Reading mutations in a minibinder against a fungal oxidoreductase

The target is an NADP-dependent oxidoreductase domain-containing protein from leotiomyceta.

Target sequence: MASEGIKVVFGTASFGNRDPWIAEDYLNKAFSILLAHGCNILDTAQLYGESEKRLGEVKAGEKFVIDTKWMGGWQPGWATKENIINTAKQSIEKLGVKQVDIFYIHSPDAAAPLEETLAGVNEVYKTGVFKRFGLSNYSPADVQKVYDVCKANNYVLPTVYQGNYSPVARRQETELFPTLTKLNIAFYAYSPLAGGFLTKTAQQIKDGAGRFSEEALGGMYRQMYMKPSYLEALSKWEQIANEEGCSRAELAYRWVTYNSPLKKQNGDGIIVGASTVEQLEQTLSGIEKGPLSSKACEGIDKIWEEIKHEAPLDNFSR

Starting binder sequence: MTEEQKKQFLQSLKSKSHQIDNEFVGGYVAFFADLLGITKDEVKKVMSEFFAENYGEGAFEKLF

Folding the sequences together gives this model.
């Protein structure tokens, strides 16, 4: 059974912000690897600090499709028509492109009138600087509301949603995906490794490895995933990966890409990241191995059944 | 920064600080420095005070 995988998008939040992702030669090395593997889509955002500017400086738009995000509710009350128009122009200028593919609202801004926000997005759309309107970190009800307001006003409709999704964060399948399917909105999965949870042992999580340190801001990843059933699942996750003959990370990437409910025919995608170009090569080469065996998929579904009672709804509701 | 700028920035931190980790913090600092027209050090100073009050002394500095 040869199932074509969903599209692979590379996340550039570290570009220009942290070594090794600062130096142009290193970025160009990553670009060569991406293109050699047929990955030509980059994801950035206004909130990623130097990322948009850095991508412009290295002329990434000459070889890559670029998606970006308007700040959303990260500056409450700022999602006014004028601010969206003015700062979208700044993003396009920083990126050094005539057009991006997807222009997302990064999260809702409840302190601004929704109709004014969407009018602003539509004005940017009419200038031709983006092809598709996207949403991120919206509840299903708010996705429906955005869609209804846009339709009633003949504004550009949202057609892409970027959200948290992984083998251990699957509540979106019942809570969100039916709404997206009804509205013909594609889904792009971010954090397919659950913030690195799926790459670690239970002991590493308890010891605060990576994003799971007690000093990590707010303890978000610990609050989401450091739960009894989740920690028990990590040994089972390792066993499945070993039996499949791949790493813990590769198991998750292939599951999301080929074996999850996400479908190429729906325009769905996966956002992958990397800490080094070596890890990038490993990730892309791993994904190219295709779908997982039926046995691995059954084991992954069984883990979900065992953990779903403690699963977070998402990473933005509180 | 001005008092109005500080008020605006604190609103962002109150709503979103729980989503800032060691990989995101550098970009967040740079973003708000640019948005507010102030230095990264000024942003870091306000964040350090906010984090100490809400997450404990030194919490912000440990993100680096």

All structures and outcomes here come from computation, and none has been measured by experiment.

Before we order the binder mutation Ser17Leu, tell me: does it hurt binding? Yes, predicted binding suffers. Ser17, in helix 1, only grazes the target's Leu217. A leucine might seem a natural partner for that hydrophobic side chain, but the variant cannot be placed reliably on the target, so the cause is unclear. The starting design remains the running best.

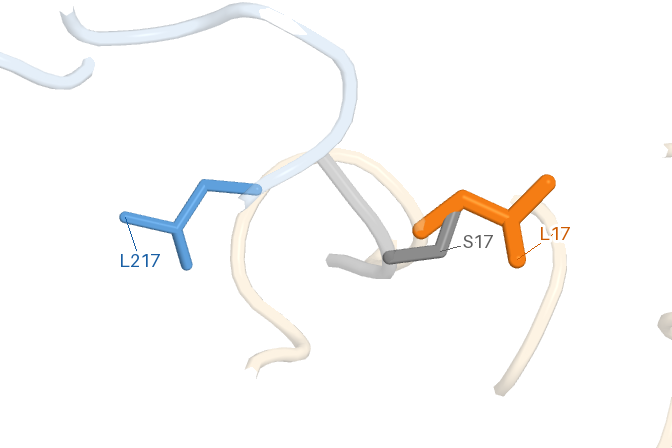
Ser17Leu beside the target's Leu217, with the old side chain in gray, the new one in orange and the target residue in blue. Each close-up shows one of several predicted models, with close polar atoms joined by dashes; the discussion ignores those that don't recur across predictions.

How would you describe the impact of Leu35Glu? Negative, the prediction says. Leu35, in binder helix 2, rests against the target's Trp78, and with glutamate no dependable binding pose emerges. Burying a carboxylate beside that ring probably costs too much in lost hydration. We keep the leucine.

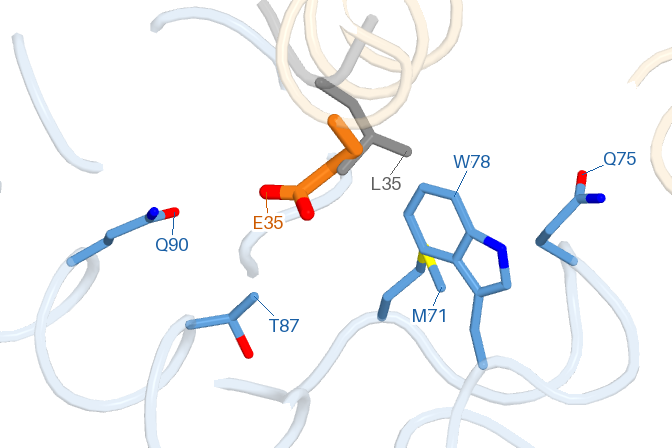
Leu35Glu with the target's Met71, Gln75 and Trp78.

Is Ser17Asn deleterious to binding? No, it is predicted to be advantageous. The light touch on the target's Leu217 becomes an equally light one on its Arg318, which explains little. Elsewhere, binder His18 gains a backbone hydrogen bond with target Met220, and binder Glu23 settles against target Arg211, although other contacts go, including the salt bridge from binder Lys62 to target Glu215. The benefit may be indirect. Asn17 joins the running best.

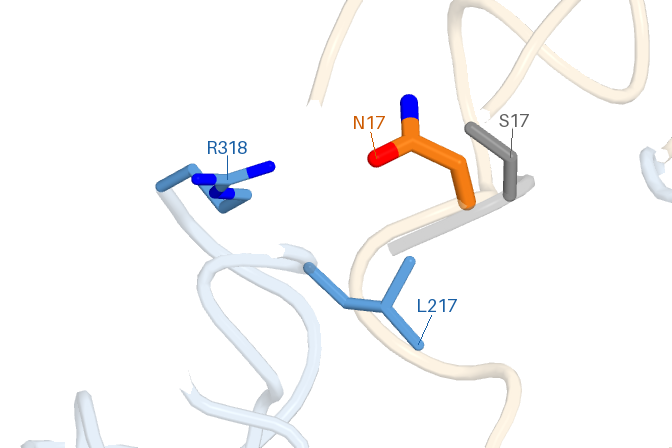
Ser17Asn with the target's Leu217 and Arg318.

Should we expect Gln8Met and Gly27Tyr together to boost binding? Yes, a boost is predicted. In helix 1, Gln8 only brushes the target's Gln75 and Trp78, whereas Met8 lies against both and hydrogen bonds to Gln75 through its own backbone. In helix 2, Gly27 skims target residues Leu47, Tyr48 and Gly49, whereas Tyr27 presses on the target's Ala13, Asn17 and Tyr48 and hydrogen bonds to its Ser14 and Arg18. Binder Phe24 meanwhile loses its packing with target Leu47 and Tyr48. Both new side chains plausibly fill unused space, but this trial cannot divide the credit. Both are carried forward.

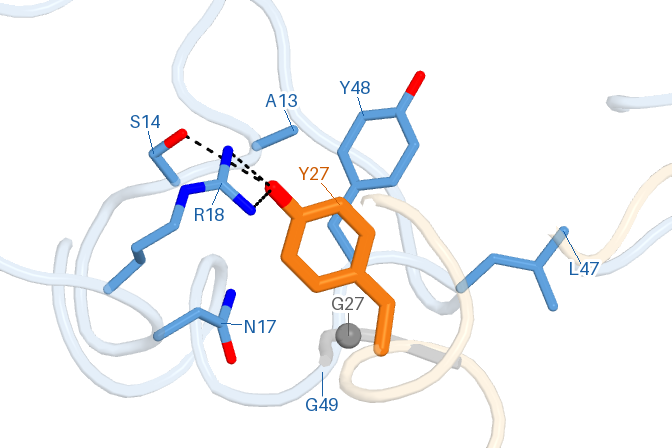
Gly27Tyr among the target's Ala13, Ser14, Asn17, Arg18 and Tyr48.

Suppose Phe32Pro goes on the order sheet: does it hurt? Yes, modelled binding suffers badly. Phe32 leans on the target's Gln75, and the proline variant has no trustworthy pose. Proline removes the aromatic ring and lacks the backbone NH that a helix uses, so it may distort binder helix 2. Phe32 stays.

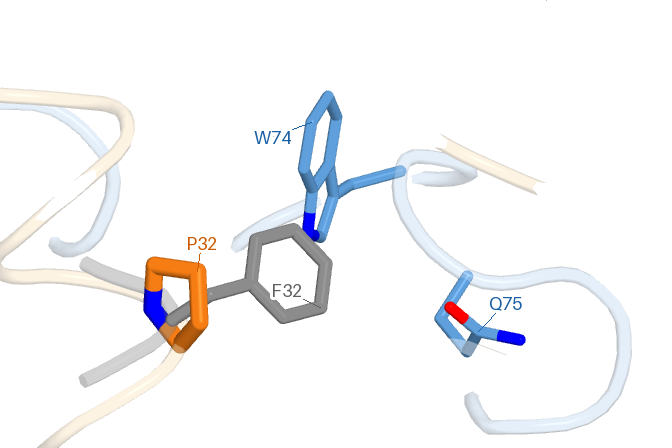
Phe32Pro with the target's Trp74 and Gln75.

What impact would you assign to Tyr55Leu? A strongly negative one, by prediction. Tyr55, in helix 3, sits against the target's Leu217, and the leucine variant cannot be positioned with confidence. Hydrophobic character alone seems insufficient here, perhaps because the ring's reach or its role in the binder's fold matters. The running best keeps tyrosine.

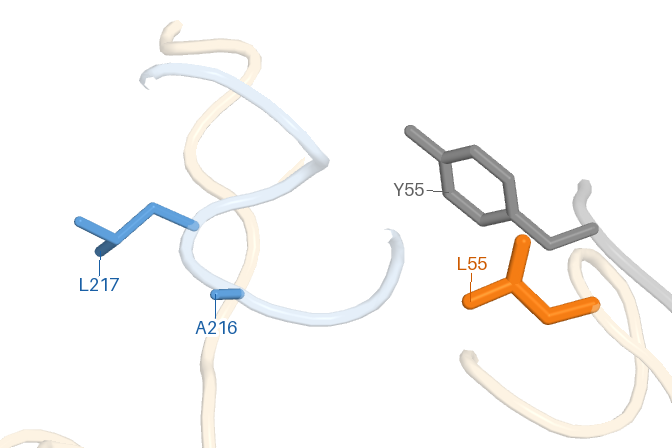
Tyr55Leu with the target's Ala216 and Leu217.

Is Lys16Val deleterious? Yes, and severely so in the prediction. Both lysine and valine at this helix 1 position contact the target's Trp74. The losses appear in the binder's loop, where Asp21 gives up its salt bridge to target Arg211 and Asn22 its hydrogen bond to the backbone of target Gly210. A short, branched side chain may seat the helix differently, which would also fit the new contact between binder Ser15 and target Pro76. Lys16 is retained.

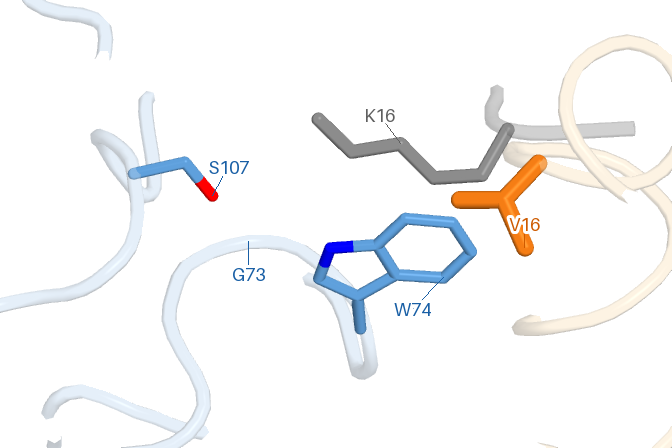
Lys16Val with the target's Gly73, Trp74 and Ser107.

Would you expect a boost from Leu63Val? No, expect a decline in computed binding. In helix 4, Leu63 hardly reaches the target's Glu215, while valine nestles against its Leu217. However, binder Gln19 moves from target Trp74 to Phe316, and binder Asn22 leaves target Gly210 for Ala216 and Leu217. The new contacts apparently do not repay the lost ones, and the mutation is dropped.

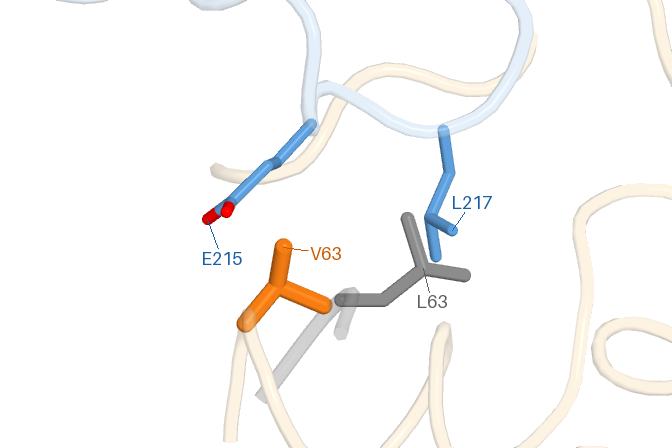
Leu63Val with the target's Glu215 and Leu217.

Before I order Ser15Ala, does it do any harm? No, it is predicted to be essentially neutral. Serine in helix 1 grazes the target's Gly73 and Pro76, and alanine grazes its Pro76 and Arg318, so the hydroxyl seems to contribute little. Binder Phe24 picks up contacts with target Ala13 and Tyr48, without a clear benefit. The running best is unchanged.

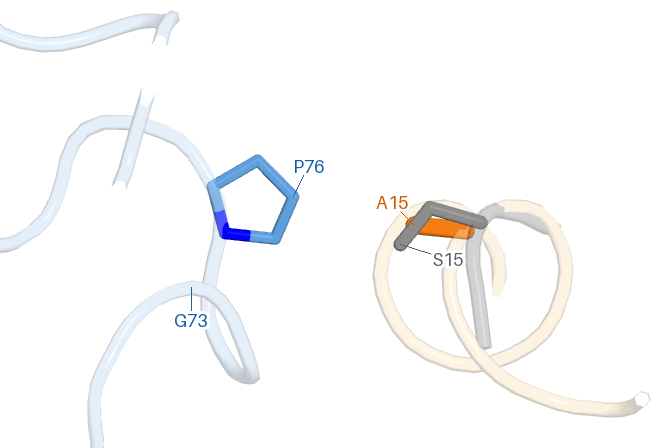
Ser15Ala with the target's Gly73 and Pro76.

How would you describe the effect of Ser12Leu with Leu63Asn? Negative, as modelled. In helix 1, Ser12 hydrogen bonds to the backbone of the target's Trp74, and leucine trades that for packing against Trp74 and Pro76. In helix 4, Asn63 turns a faint contact into hydrogen bonds to the target backbone at Glu215 and Leu217. Yet binder Met8 lets go of target Gln75, and binder Gln19 of target Trp74. Disturbance around that loop may outweigh the gains, though neither mutation can be blamed alone. Neither is kept.

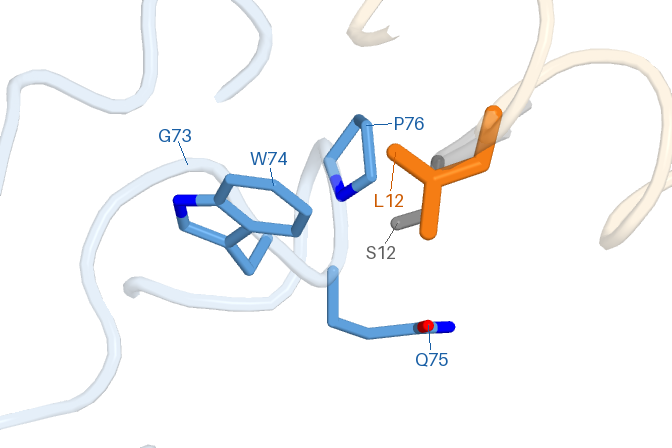
Ser12Leu with the target's Gly73, Trp74, Gln75 and Pro76.

Is the pair Gln11Arg and Phe31Met deleterious? Yes, the predicted loss is large. Gln11, in helix 1, scarcely meets the target's Pro76, while Phe31, in helix 2, fits against its Gln46, Leu47 and Met71. Replacing that rigid ring with a flexible chain is a plausible cause, but the variant yields no reliable pose and the arginine could also contribute. We discard both.

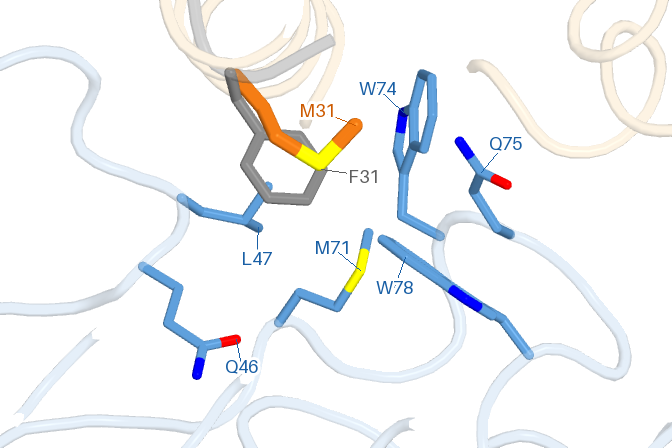
Phe31Met with the target's Gln46, Leu47 and Met71.

Should Ser15Trp with Tyr28Thr strengthen binding? No, a steep decline is predicted, with no convincing placement on the target. Ser15 lies lightly against the target's Gly73 and Pro76, where tryptophan may be too bulky. Tyr28, in helix 2, contacts the target's Trp74, which the small, polar threonine may cover poorly. Either or both could be responsible, and the running best stands.

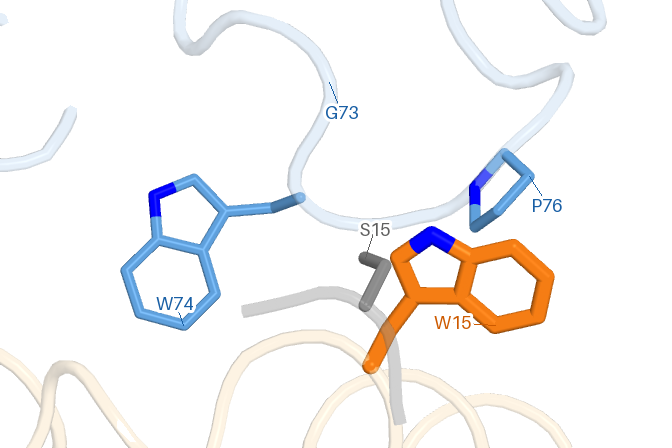
Ser15Trp with the target's Gly73, Trp74 and Pro76.

If I put Phe31Ile alone on the order sheet, will it hurt? Yes, predicted binding suffers greatly, and the pose becomes uncertain. Isoleucine is still hydrophobic, but it probably cannot span the target's Gln46, Leu47 and Met71 as the flat ring does. This trial isolates binder position 31 as sensitive, and phenylalanine stays.

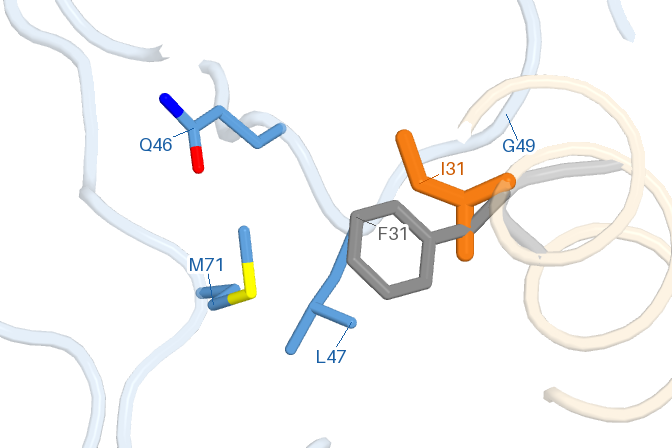
Phe31Ile laid onto the earlier design's pose, with the target's Gln46, Leu47, Gly49 and Met71.

What is the impact of Ser12Tyr combined with Lys16Asp? Strongly negative, according to the computation. Both original residues in helix 1 engage the target's Trp74, serine by a hydrogen bond and lysine by packing. Tyrosine may crowd that loop, and aspartate lacks lysine's long hydrocarbon stem. Without a credible pose these remain guesses, and neither mutation goes forward.

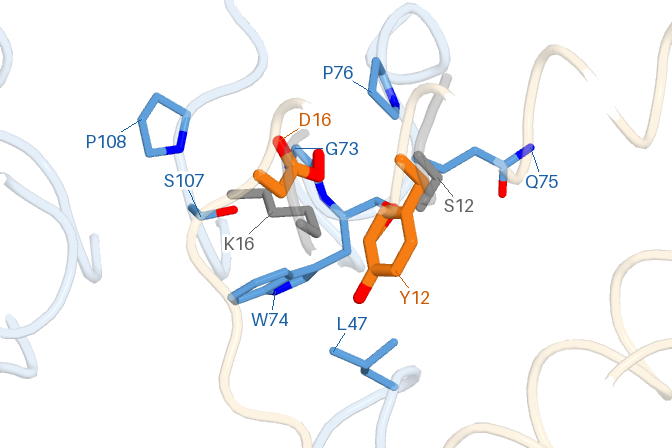
Ser12Tyr and Lys16Asp with the target's Gly73, Trp74, Gln75, Pro76 and Ser107.

Is Ser12Ile by itself deleterious? Yes, it is predicted to be highly deleterious, and no settled pose is found. The isoleucine side chain cannot make serine's hydrogen bond to the backbone of target Trp74, and it adds bulk. Together with the leucine and tyrosine variants, this suggests that the site suits a small hydrogen bond donor. We keep Ser12.

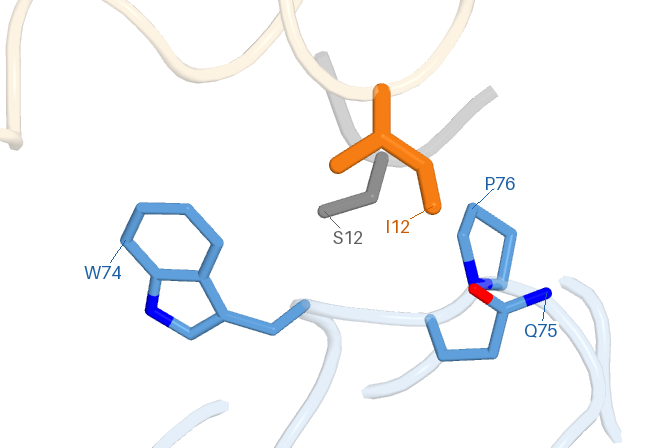
Ser12Ile with the target's Trp74, Gln75 and Pro76.

Should we expect a boost from Tyr28Ile with Leu35Phe? Yes, modelled binding improves. Both helix 2 positions keep their target partners: Trp74 for residue 28, and Met71, Gln75 and Trp78 for residue 35. Binder Phe24 regains target Tyr48 and binder Tyr27 packs against target Arg18, while binder Lys40 loses its salt bridge to target Glu50. A closer hydrophobic fit may explain the gain, although neither mutation is tested alone. Both enter the running best.

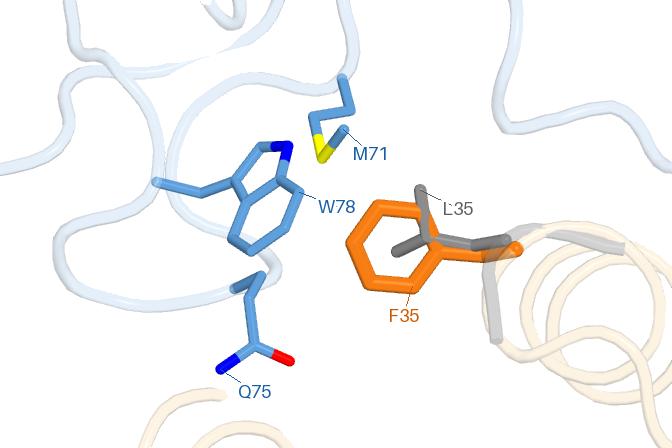
Leu35Phe with the target's Met71, Gln75 and Trp78.

Before we order Phe24Asn, tell me: does it hurt binding? No, it is actually predicted to help. Phe24, in helix 2, lies against the target's Tyr48 and Trp74, whereas asparagine only brushes its Arg211. Binder Tyr27 gives up target Arg18 but gains packing with target Leu47 and a backbone hydrogen bond with target Gly49, and binder Glu23 loses its salt bridge to target Arg211. Removing the ring may let the helix seat better, though the contacts do not settle the matter. Asn24 is kept.

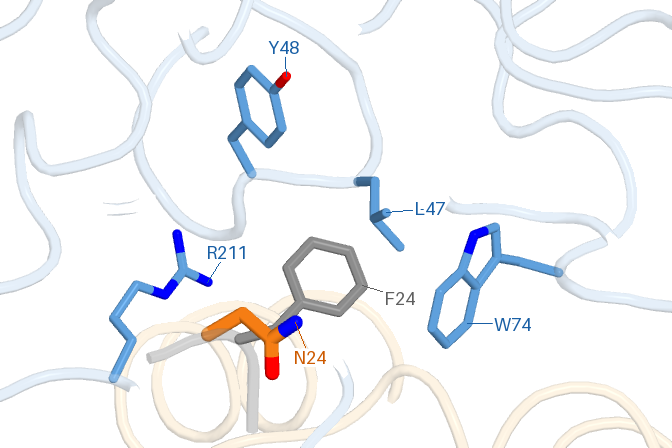
Phe24Asn with the target's Leu47, Tyr48, Trp74 and Arg211.

The best design overall carries Gln8Met, Ser17Asn, Phe24Asn, Gly27Tyr, Tyr28Ile and Leu35Phe. Its predicted binding is far better than that of the starting design, and its interface is modelled with confidence.

Its sequence is: MTEEQKKMFLQSLKSKNHQIDNENVGYIVAFFADFLGITKDEVKKVMSEFFAENYGEGAFEKLF

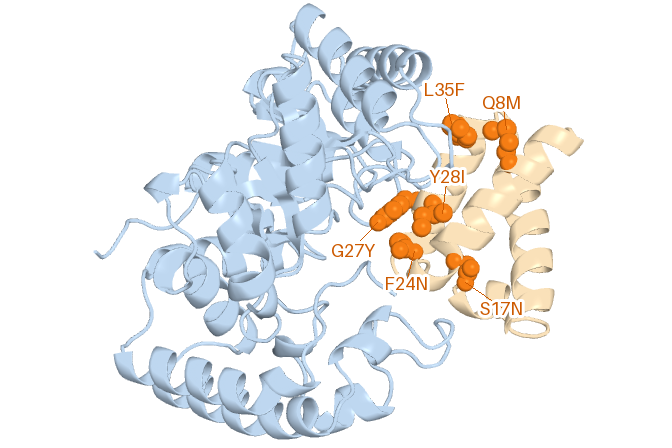
The whole final complex, with the target in pale blue, the binder in pale orange and the side chains that differ from the start as orange spheres.

So what does this target want from a binder? The predictions favor close coverage of its loop from Met71 to Trp78, with Trp74 at the center. Binder helix 1 supplies the small hydrogen bond donor Ser12 and the long side chains of Met8, Lys16 and Gln19. Helix 2 supplies the hydrophobic Ile28, Phe32 and Phe35, an aromatic ring at position 31 for target Gln46, Leu47 and Met71, and a tyrosine at position 27 that reaches target Ala13, Asn17 and Tyr48. The support for binder Met8, Tyr27, Ile28 and Phe35 comes only from paired mutations.

Around that core, the predictions favor asparagine at binder positions 17 and 24, and Tyr55 and Leu63 against the target's Leu217. In the final model, binder Asp21, Glu23, Asp34 and Lys40 form salt bridges with target Arg211, Arg18, Lys94 and Glu50, respectively, although none of these binder residues is mutated here. On the binder, the predictions argue against bulk at position 12, shorter side chains at 16, leucine at 17 or 55, loss of the ring at 31, proline at 32, a negative charge at 35 and valine at 63.